# Substitutions in a minibinder against an ASCH domain protein

The binder covers a broad surface of its target, an ASCH domain-containing protein from Staphylococcus auricularis. That surface takes in a tyrosine-bearing helical patch, a stretch rich in lysine and arginine, and loops near both ends of the chain. Every structure and outcome here is computed, so the effects on binding are a model's plausible guesses and have not been measured.

Target sequence: MELQQLIGPTDSVILLSLQEPYFNKILSGEKHYEYRKRFKKHSTKALIYISKTQKQVVGMIQFGQPVIDRVDEIAAIAERDQPGHYDAIKSYLGEAKQGYAIPVEAVYLFELVTLAELKRQDPSFSVPQSYRGIQPSDPIWELVRHLEVKQRVISDDC

Starting binder, 92 residues: NPDTAEGYQKQNGGIEKTSLEVYLDMLRDIMELAEQLIALIIQLAIVIFISPGDKKKAKELIKLIKAFIKEIIKRSKNLIKGMIKDIINALQ

Folding the sequences together gives this model.
Amino acid sequence: MELQQLIGPTDSVILLSLQEPYFNKILSGEKHYEYRKRFKKHSTKALIYISKTQKQVVGMIQFGQPVIDRVDEIAAIAERDQPGHYDAIKSYLGEAKQGYAIPVEAVYLFELVTLAELKRQDPSFSVPQSYRGIQPSDPIWELVRHLEVKQRVISDDC
Amino acid sequence: NPDTAEGYQKQNGGIEKTSLEVYLDMLRDIMELAEQLIALIIQLAIVIFISPGDKKKAKELIKLIKAFIKEIIKRSKNLIKGMIKDIINALQ
């Protein structure tokens, strides 16, 4: 099964930087939400670039409709999902009027794509500091759309 | 330290997008869907005019066109609601 078969014609695709420990917690099923101060207000399919350590694209996360609420409500979601994380998320979100809890619906692992391969496909390629949109016209799409999906991990919603 | 506020700041928000940047990203996405919708409508016209016997292709295109219209409306509603909420918050 190729990556492009997982992406519908109206899907919003992004490239998202994530450090390995957070990705591993999502992959293992320990972490079911991603938290951001601001994000797109609909579901997305996120190609995950592992920053700092691996420096490569490793998979895709299907994100659902974000929960957008007051900071203390988002921190409460984090506490229920990962006990002990209330204060960390509340402090991260800080003085914002609202935050985003972005549910993880599925994770797909595929063939690894190194930073060097990305730059060969698109010499102007830069690692996103947070995330950015990917369009069908982007040169890196031709590189990733045919990648073989090696594993699917379905996140259990509770 | 991925389980700390500092960890989340580095991982989740090293450089945060502004509200304007998010709105422009969403608007760009809507415009891309609209361009594809126009292309689908043109393809449907070609099928009807050039291949009128191909009812299955026409039905497939109509289904896609409906899906694009629905998604454009949904995203436009979400964009407008977000902008209104930001304006209200700024006036308080």
């Amino acid at each position: 099964m190729e990556l492009q078969q997982l992406i519908g014609p109206t899907d919003s695709v992004i490239l998202l930087s994530l450090q390995e420990p957070y990705f591993n917690k999502i992959l293992s099923g320990e972490k079911h939400y991603e938290y951001r101060k601001r994000f797109k207000k609909h579901s997305t399919k996120a190609l995950i670039y592992i920053s700092k350590t691996q420096k490569q694209v490793v998979g895709m996360i299907q994100f659902g409709q974000p929960v957008i609420d007051r900071v203390d409500e988002i921190a409460a979601i984090a506490e229920r999902d990962q006990p002990g994380h209330y204060d960390a998320i509340k402090s991260y979100l800080g003085e914002a009027k609202q935050g985003y809890a972005i549910p993880v619906e599925a994770v797909y692992l595929f063939e690894l794509v190194t930073l060097a391969e990305l730059k060969r496909q698109d010499p102007s390629f830069s690692v996103p500091q947070s995330y950015r949109g990917i369009q069908p016209s982007d040169p890196i799409w031709e590189l990733v759309r045919h990648l073989e999906v090696k594993q699917r991990v379905i996140s259990d919603d509770c | 330290n991925p389980d700390t506020a500092e960890g989340y700041q580095k991982q989740n928000g090293g450089i945060e997008k502004t509200s304007l940047e998010v709105y422009l990203d969403m608007l760009r996405d809507i415009m891309e869907l609209a361009e594809q919708l126009i292309a689908l409508i043109i393809q449907l016209a070609i099928v009807i005019f050039i291949s009128p016997g191909d009812k299955k292709k026409a039905k497939e295109l109509i289904k896609l066109i409906k899906a694009f219209i629905k998604e454009i409306i949904k995203r436009s509603k979400n964009l407008i609601k977000g902008m209104i909420k930001d304006i209200i918050n700024a006036l308080q």

Each variant is built on the best design so far, the incumbent, and compared with it. The starting binder is the first incumbent.

1. What happens when binder Leu33, in helix 2, is changed to Lys? Result: the variant is predicted to bind worse. Leucine rests against Thr10 in the target's N-terminal loop, whereas with lysine the model cannot place the binder reliably. A charged tip may be a poor replacement for a nonpolar contact here. Leu33 stays.

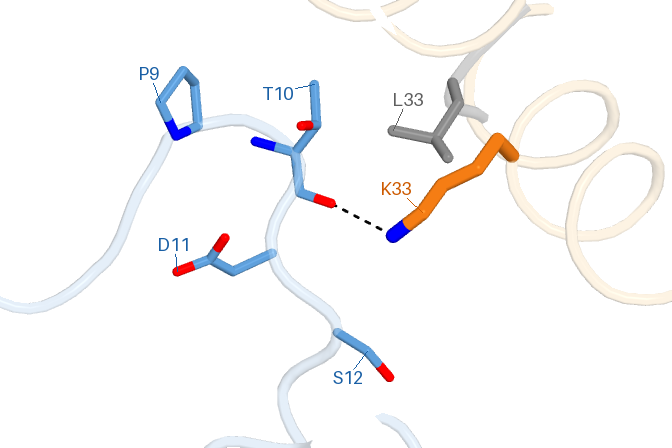
Leu33 to Lys beside target Pro9, Thr10, Asp11 and Ser12, with the old side chain gray, the new one orange and target residues blue. Throughout, dashed lines are the polar contacts of just the one model drawn; the text follows the consensus of the predictions, so the two can differ.

2. How does the binder fare with Lys10 to Glu and Gln11 to Asn, both in helix 1? Result: the modelled interface deteriorates. Lys10 only grazes target Gln19, while Glu10 hydrogen-bonds to it through the backbone and forms a salt bridge with target Lys52. Gln11 lies against target Leu18, Gln19 and Tyr22; Asn11 keeps Tyr22 and hydrogen-bonds to target Glu34 and the Gln19 backbone. Far away, binder Asn89 loses its backbone hydrogen bond to target Lys97. The new polar bonds may not repay the lost packing, but neither substitution can be blamed separately. Both are dropped.

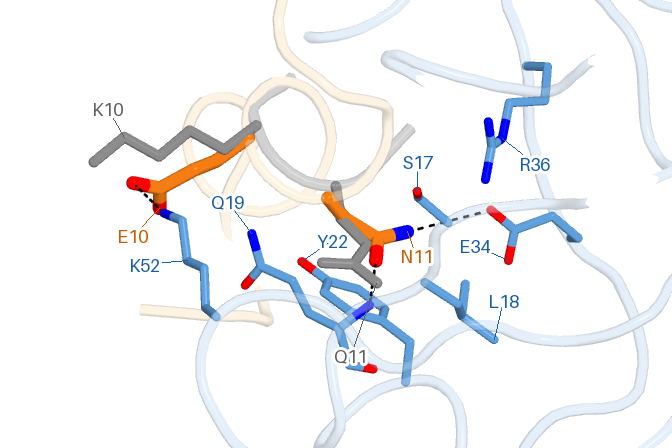
Lys10 to Glu and Gln11 to Asn, with target Leu18, Gln19, Tyr22, Glu34 and Lys52.

3. What about Glu16 to Phe, in the loop after helix 1, together with Glu71 to Gln in helix 3? Result: this variant underperforms badly in silico and has no dependable binding arrangement. In the incumbent, Glu16 sits against target Lys37 and hydrogen-bonds to target Tyr92, while Glu71 touches target Thr10. A phenylalanine side chain cannot make that hydrogen bond, a possible cause, though the substitutions are not tested apart. Neither is kept.

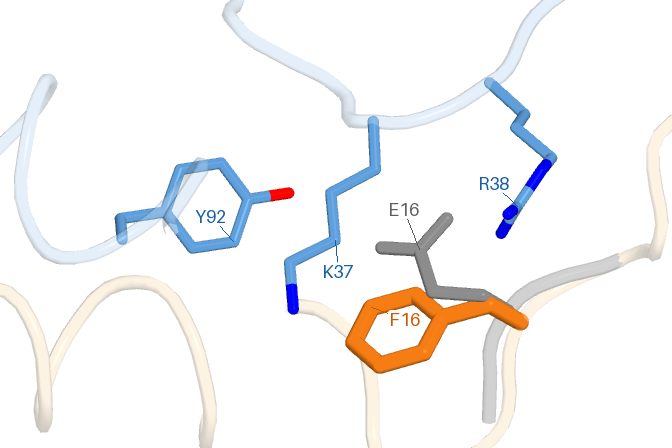
Glu16 to Phe, with target Lys37, Arg38 and Tyr92.

4. What does Phe68 to Trp do in helix 3? Result: predicted binding is far worse. Phenylalanine lies across target Pro9 and Thr10, and with tryptophan the complex becomes uncertain. Both side chains are aromatic, so the inference is that size or shape matters against this loop. Phe68 remains.

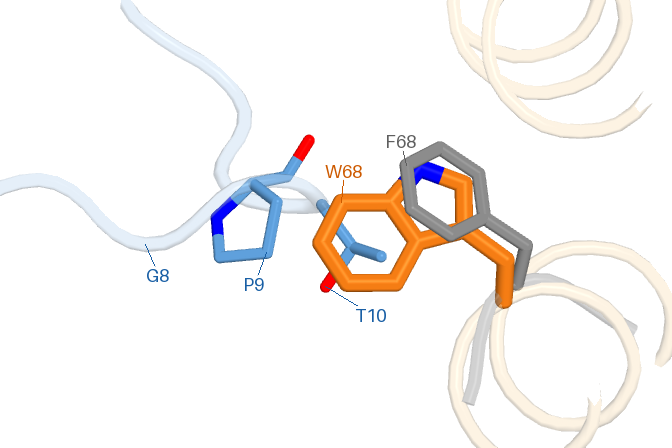
Phe68 to Trp, overlaid on the incumbent's pose, with target Gly8, Pro9 and Thr10.

5. How do Leu64 to Arg and Phe68 to Lys, a turn apart in helix 3, affect the complex? Result: the modelled interface deteriorates sharply, leaving no trustworthy placement. Both original residues cover target Pro9, and Phe68 also reaches target Thr10. Proline's nonpolar ring offers nothing to a positive charge, which may explain the loss, although each substitution's share is unknown. The pair is discarded.

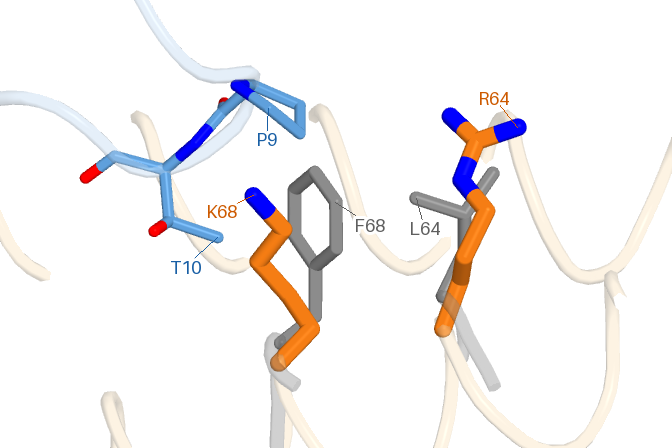
Leu64 to Arg and Phe68 to Lys, superimposed on the incumbent's pose, with target Pro9 and Thr10.

6. What follows from Glu71 to Ser in helix 3? Result: the variant is predicted to bind about as well as the incumbent. Serine touches target Thr10 just as glutamate does. Elsewhere, binder Asp29 gains a hydrogen bond to target Ser12, and binder Asn89 loses its backbone bond to target Lys97. Neither the length nor the charge of Glu71 seems essential, but the incumbent stands.

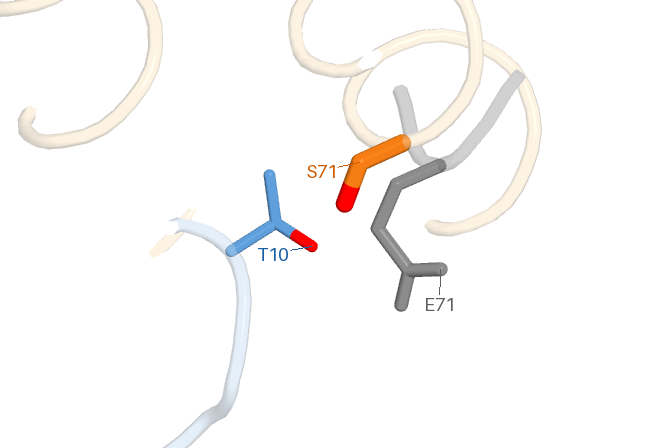
Glu71 to Ser beside target Thr10.

7. What is the effect of Asn12 to Glu, just after helix 1, with Phe68 to Leu in helix 3? Result: the variant does far worse in silico. Asn12 normally leans on target Arg36 and Phe68 on target Pro9 and Thr10, but now the model finds no convincing fit. An acid near arginine looks attractive and leucine is still hydrophobic, yet the combination falls short. Every variant lacking Phe68 has suffered, though Glu12 could contribute here. Neither carries forward.

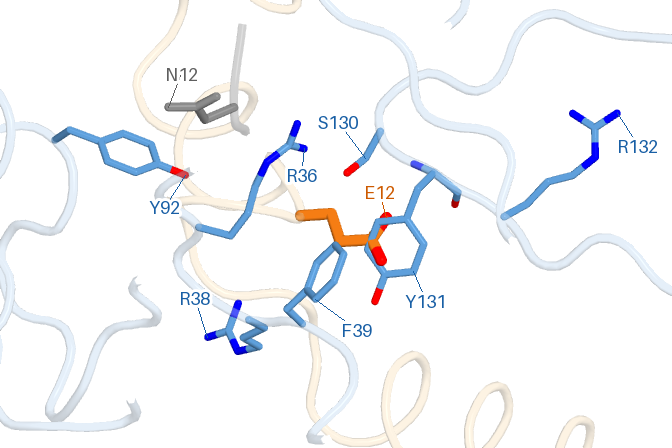
Asn12 to Glu, laid onto the incumbent's pose, with target residues including Arg36, Arg38 and Tyr131.

8. How does Glu71 to Asp compare? Result: it is predicted to bind much worse. Glutamate's contact with target Thr10 gives way to a complex too uncertain to interpret. Since serine is tolerated, shortening alone is an unlikely cause. Aspartate holds its charge close to the backbone and is a poor helix former, but the contacts do not settle the reason. Glu71 stays.

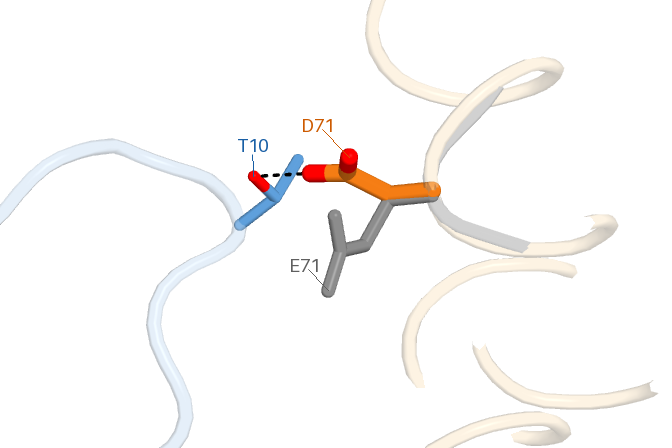
Glu71 to Asp beside target Thr10.

9. What comes of Asn89 to Asp, near the end of helix 3? Result: the modelled interface improves. Asparagine touches target Lys97 and makes a backbone hydrogen bond to it; aspartate keeps only the touch. Elsewhere, binder Tyr8 settles against target His85 and binder Met26 against target Lys40. A negative charge near lysine plausibly helps, although no salt bridge appears. The Asp89 variant becomes the incumbent.

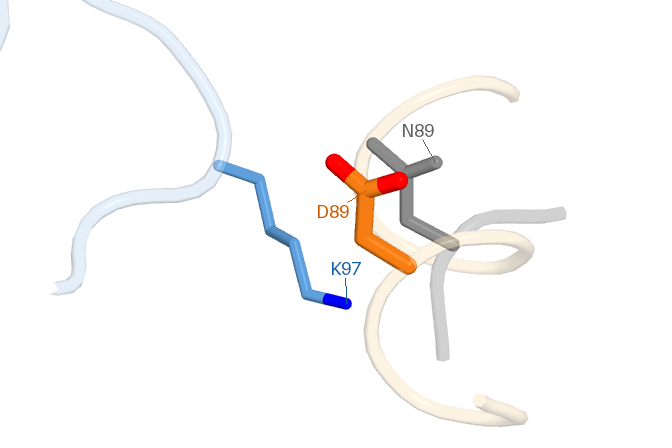
Asn89 to Asp beside target Lys97.

10. What happens with Asn78 to Leu, also in helix 3? Result: the variant outperforms the incumbent in silico. Asparagine hydrogen-bonds to the backbone of target Lys41, while leucine nestles against both Lys41 and its neighbour His42. Binder Lys10 also loses a backbone hydrogen bond to target Gln19. Lysine's carbon chain and histidine's ring offer surface for a nonpolar partner, and covering them may be worth more than the old bond. Leu78 joins Asp89 in the incumbent.

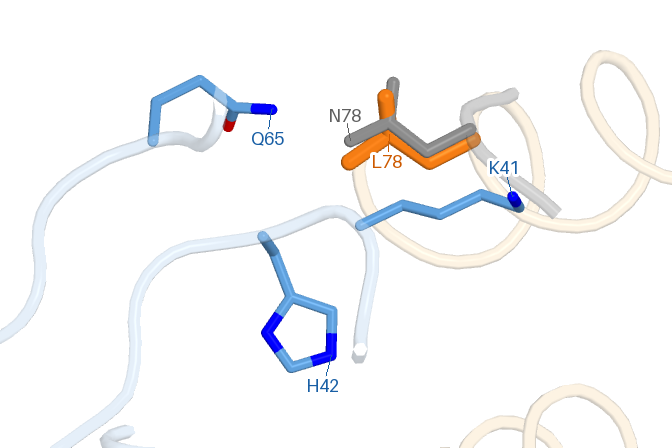
Asn78 to Leu, with target Lys41, His42 and Gln65.

11. How does helix 2 respond to Met26 to Glu plus Glu32 to Ser? Result: the design is predicted to bind better. Methionine lies against target Lys40 and Lys41, whereas Glu26 forms a salt bridge with Lys40 and both touches and hydrogen-bonds to target His42. Position 32 contacts target Gln135 before and after. Binder Asp25 also gains a salt bridge to Lys40, binder Lys10 regains its bond to target Gln19, and binder Gln11 hydrogen-bonds to the backbone of target Tyr35. Charge pairing is an appealing explanation, but the gain belongs to the two substitutions jointly. Both enter the incumbent.

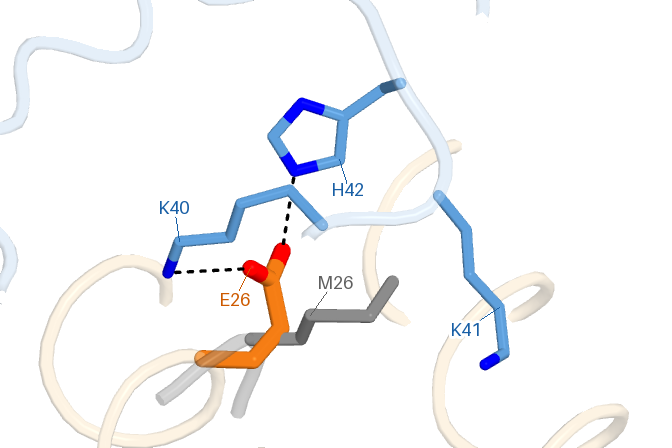
Met26 to Glu, with target Lys40, Lys41 and His42.

12. What does Gly7 to Asp change in helix 1? Result: predicted binding is essentially level. The backbone hydrogen bond to target Tyr22 persists, and aspartate adds contact with the same residue. There seems to be room for a side chain but little reward for this one, so Gly7 is retained.

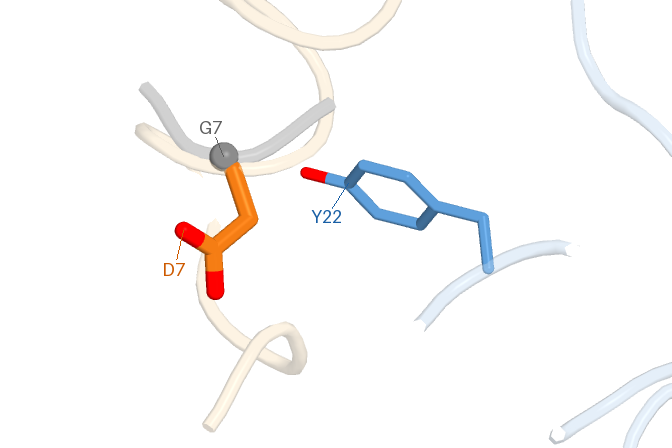
Gly7 to Asp beside target Tyr22.

13. What about Gln36 to Arg in helix 2? Result: the variant holds even in silico. Both side chains touch target Pro136, and the longer arginine also hydrogen-bonds to the backbone of target Pro9. Meanwhile binder Asn12 loses contact with target Arg36, which may offset the addition. The incumbent keeps Gln36.

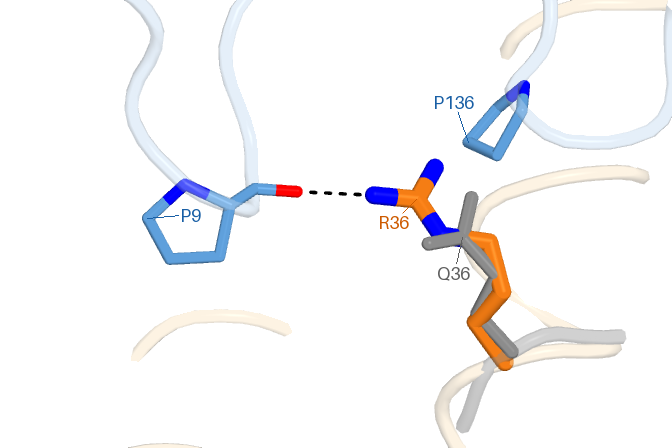
Gln36 to Arg, with target Pro9 and Pro136.

14. How does Glu16 to Asp play out in the loop after helix 1? Result: the modelled interface is about as good as before. Glutamate touches target Lys37 and Tyr92 and hydrogen-bonds to the tyrosine. Aspartate keeps that bond and the Lys37 contact, trading its packing against Tyr92 for a salt bridge to Lys37. Either acid appears to suit the site, and Glu16 stays.

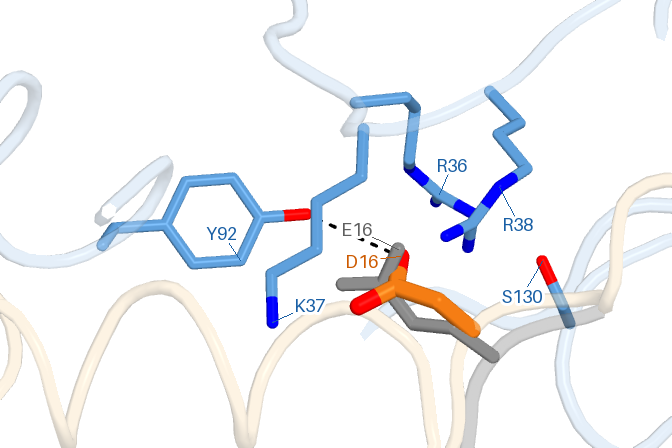
Glu16 to Asp, with target Arg36, Lys37, Arg38, Tyr92 and Ser130.

15. What happens when Gly7 to Asp is combined with Ile15 to Tyr in the nearby loop? Result: the variant is predicted to bind about equally well. Asp7 now only brushes target Tyr22, without glycine's backbone bond, and Tyr15 takes over isoleucine's contact with target Gln129. Binder Pro2 gains contact with target His85, and binder Gln11 swaps its hydrogen bond from the backbone of target Tyr35 to target Lys31. Binder Gln9 and Asp25 lose their links to target Lys37 and Lys40, respectively. The reshuffle brings no net benefit and is not adopted.

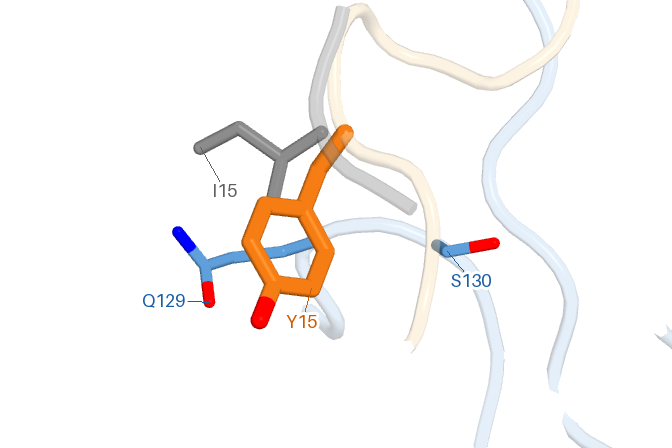
Ile15 to Tyr, with target Gln129 and Ser130.

16. What does Ile15 to Tyr do alone? Result: performance in silico is again little changed. Tyrosine rests on target Gln129 as isoleucine does, and its ring and hydroxyl find no further partner. The position appears to tolerate extra bulk without profiting from it. Ile15 remains.

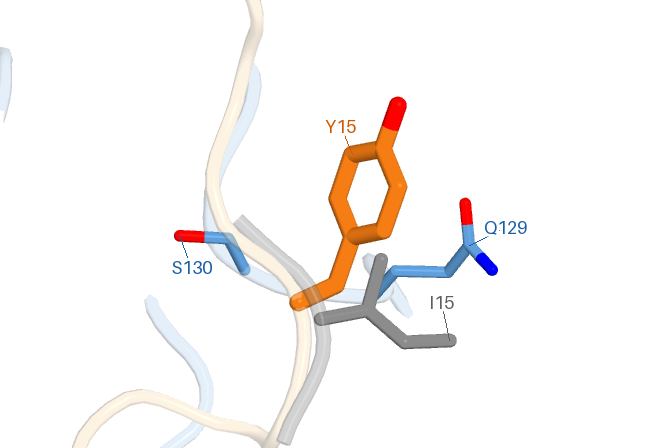
Ile15 to Tyr as a single substitution, with target Gln129 and Ser130.

17. What is the effect of Glu26 to Tyr in helix 2? Result: the variant is predicted to bind worse. Tyrosine lies against target Lys40 and His42 and hydrogen-bonds to the backbone of target Lys41, but gives up glutamate's salt bridge to Lys40 and hydrogen bond to His42. Like methionine, it offers bulk without charge, which suggests that this spot prefers an acid. Glu26 is kept.

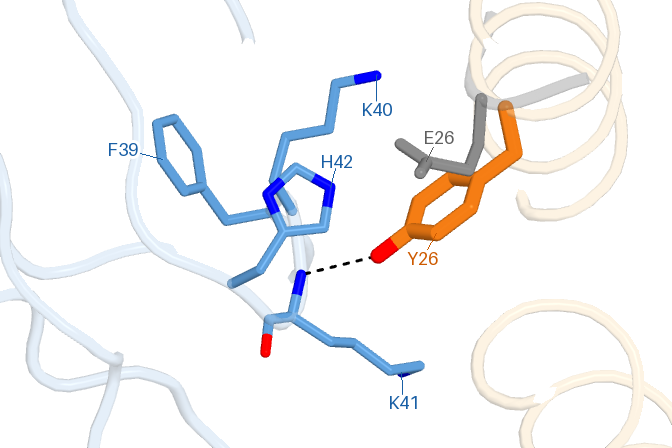
Glu26 to Tyr, with target Phe39, Lys40, Lys41 and His42.

The best design overall is variant 11, carrying Met26 to Glu, Glu32 to Ser, Asn78 to Leu and Asn89 to Asp. It is predicted to bind far better than the starting binder, and its interface is modelled with confidence.

Final binder: NPDTAEGYQKQNGGIEKTSLEVYLDELRDIMSLAEQLIALIIQLAIVIFISPGDKKKAKELIKLIKAFIKEIIKRSKLLIKGMIKDIIDALQ

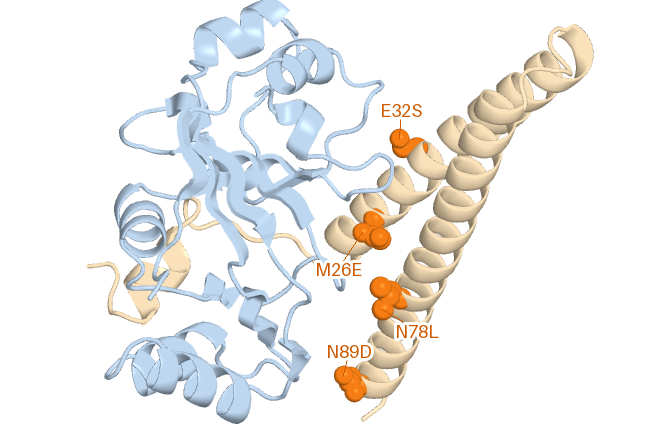
The whole final complex, with the target pale blue, the binder pale orange and the side chains that differ from the start as orange spheres.

What does this target want from a binder? The predictions favor nonpolar cover for target Pro9 and Thr10, supplied by binder Leu33, Leu64 and Phe68. Around target Lys40 they favor acids, with binder Glu26 alongside Asp25 and Asp29. They also favor leucine at binder position 78, against target Lys41 and His42, and aspartate at 89, near target Lys97. At binder position 16, either Glu or Asp can engage target Lys37 and Tyr92. The binder's N-terminal region supplies much of the remaining modelled interface: Tyr8 against target His85 and Tyr92, Asp3 paired with target Lys25, and Lys17 bonded to target Arg38 and Tyr131, though none of these three is varied.

The predictions argue against replacing binder Phe68, putting positive charges in place of the nonpolar residues over target Pro9 and Thr10, or using Asp at binder position 71 or Tyr at 26. Binder positions 7, 15 and 36 accept the substitutions tried without modelled gain, a reminder that an extra contact need not make a better design.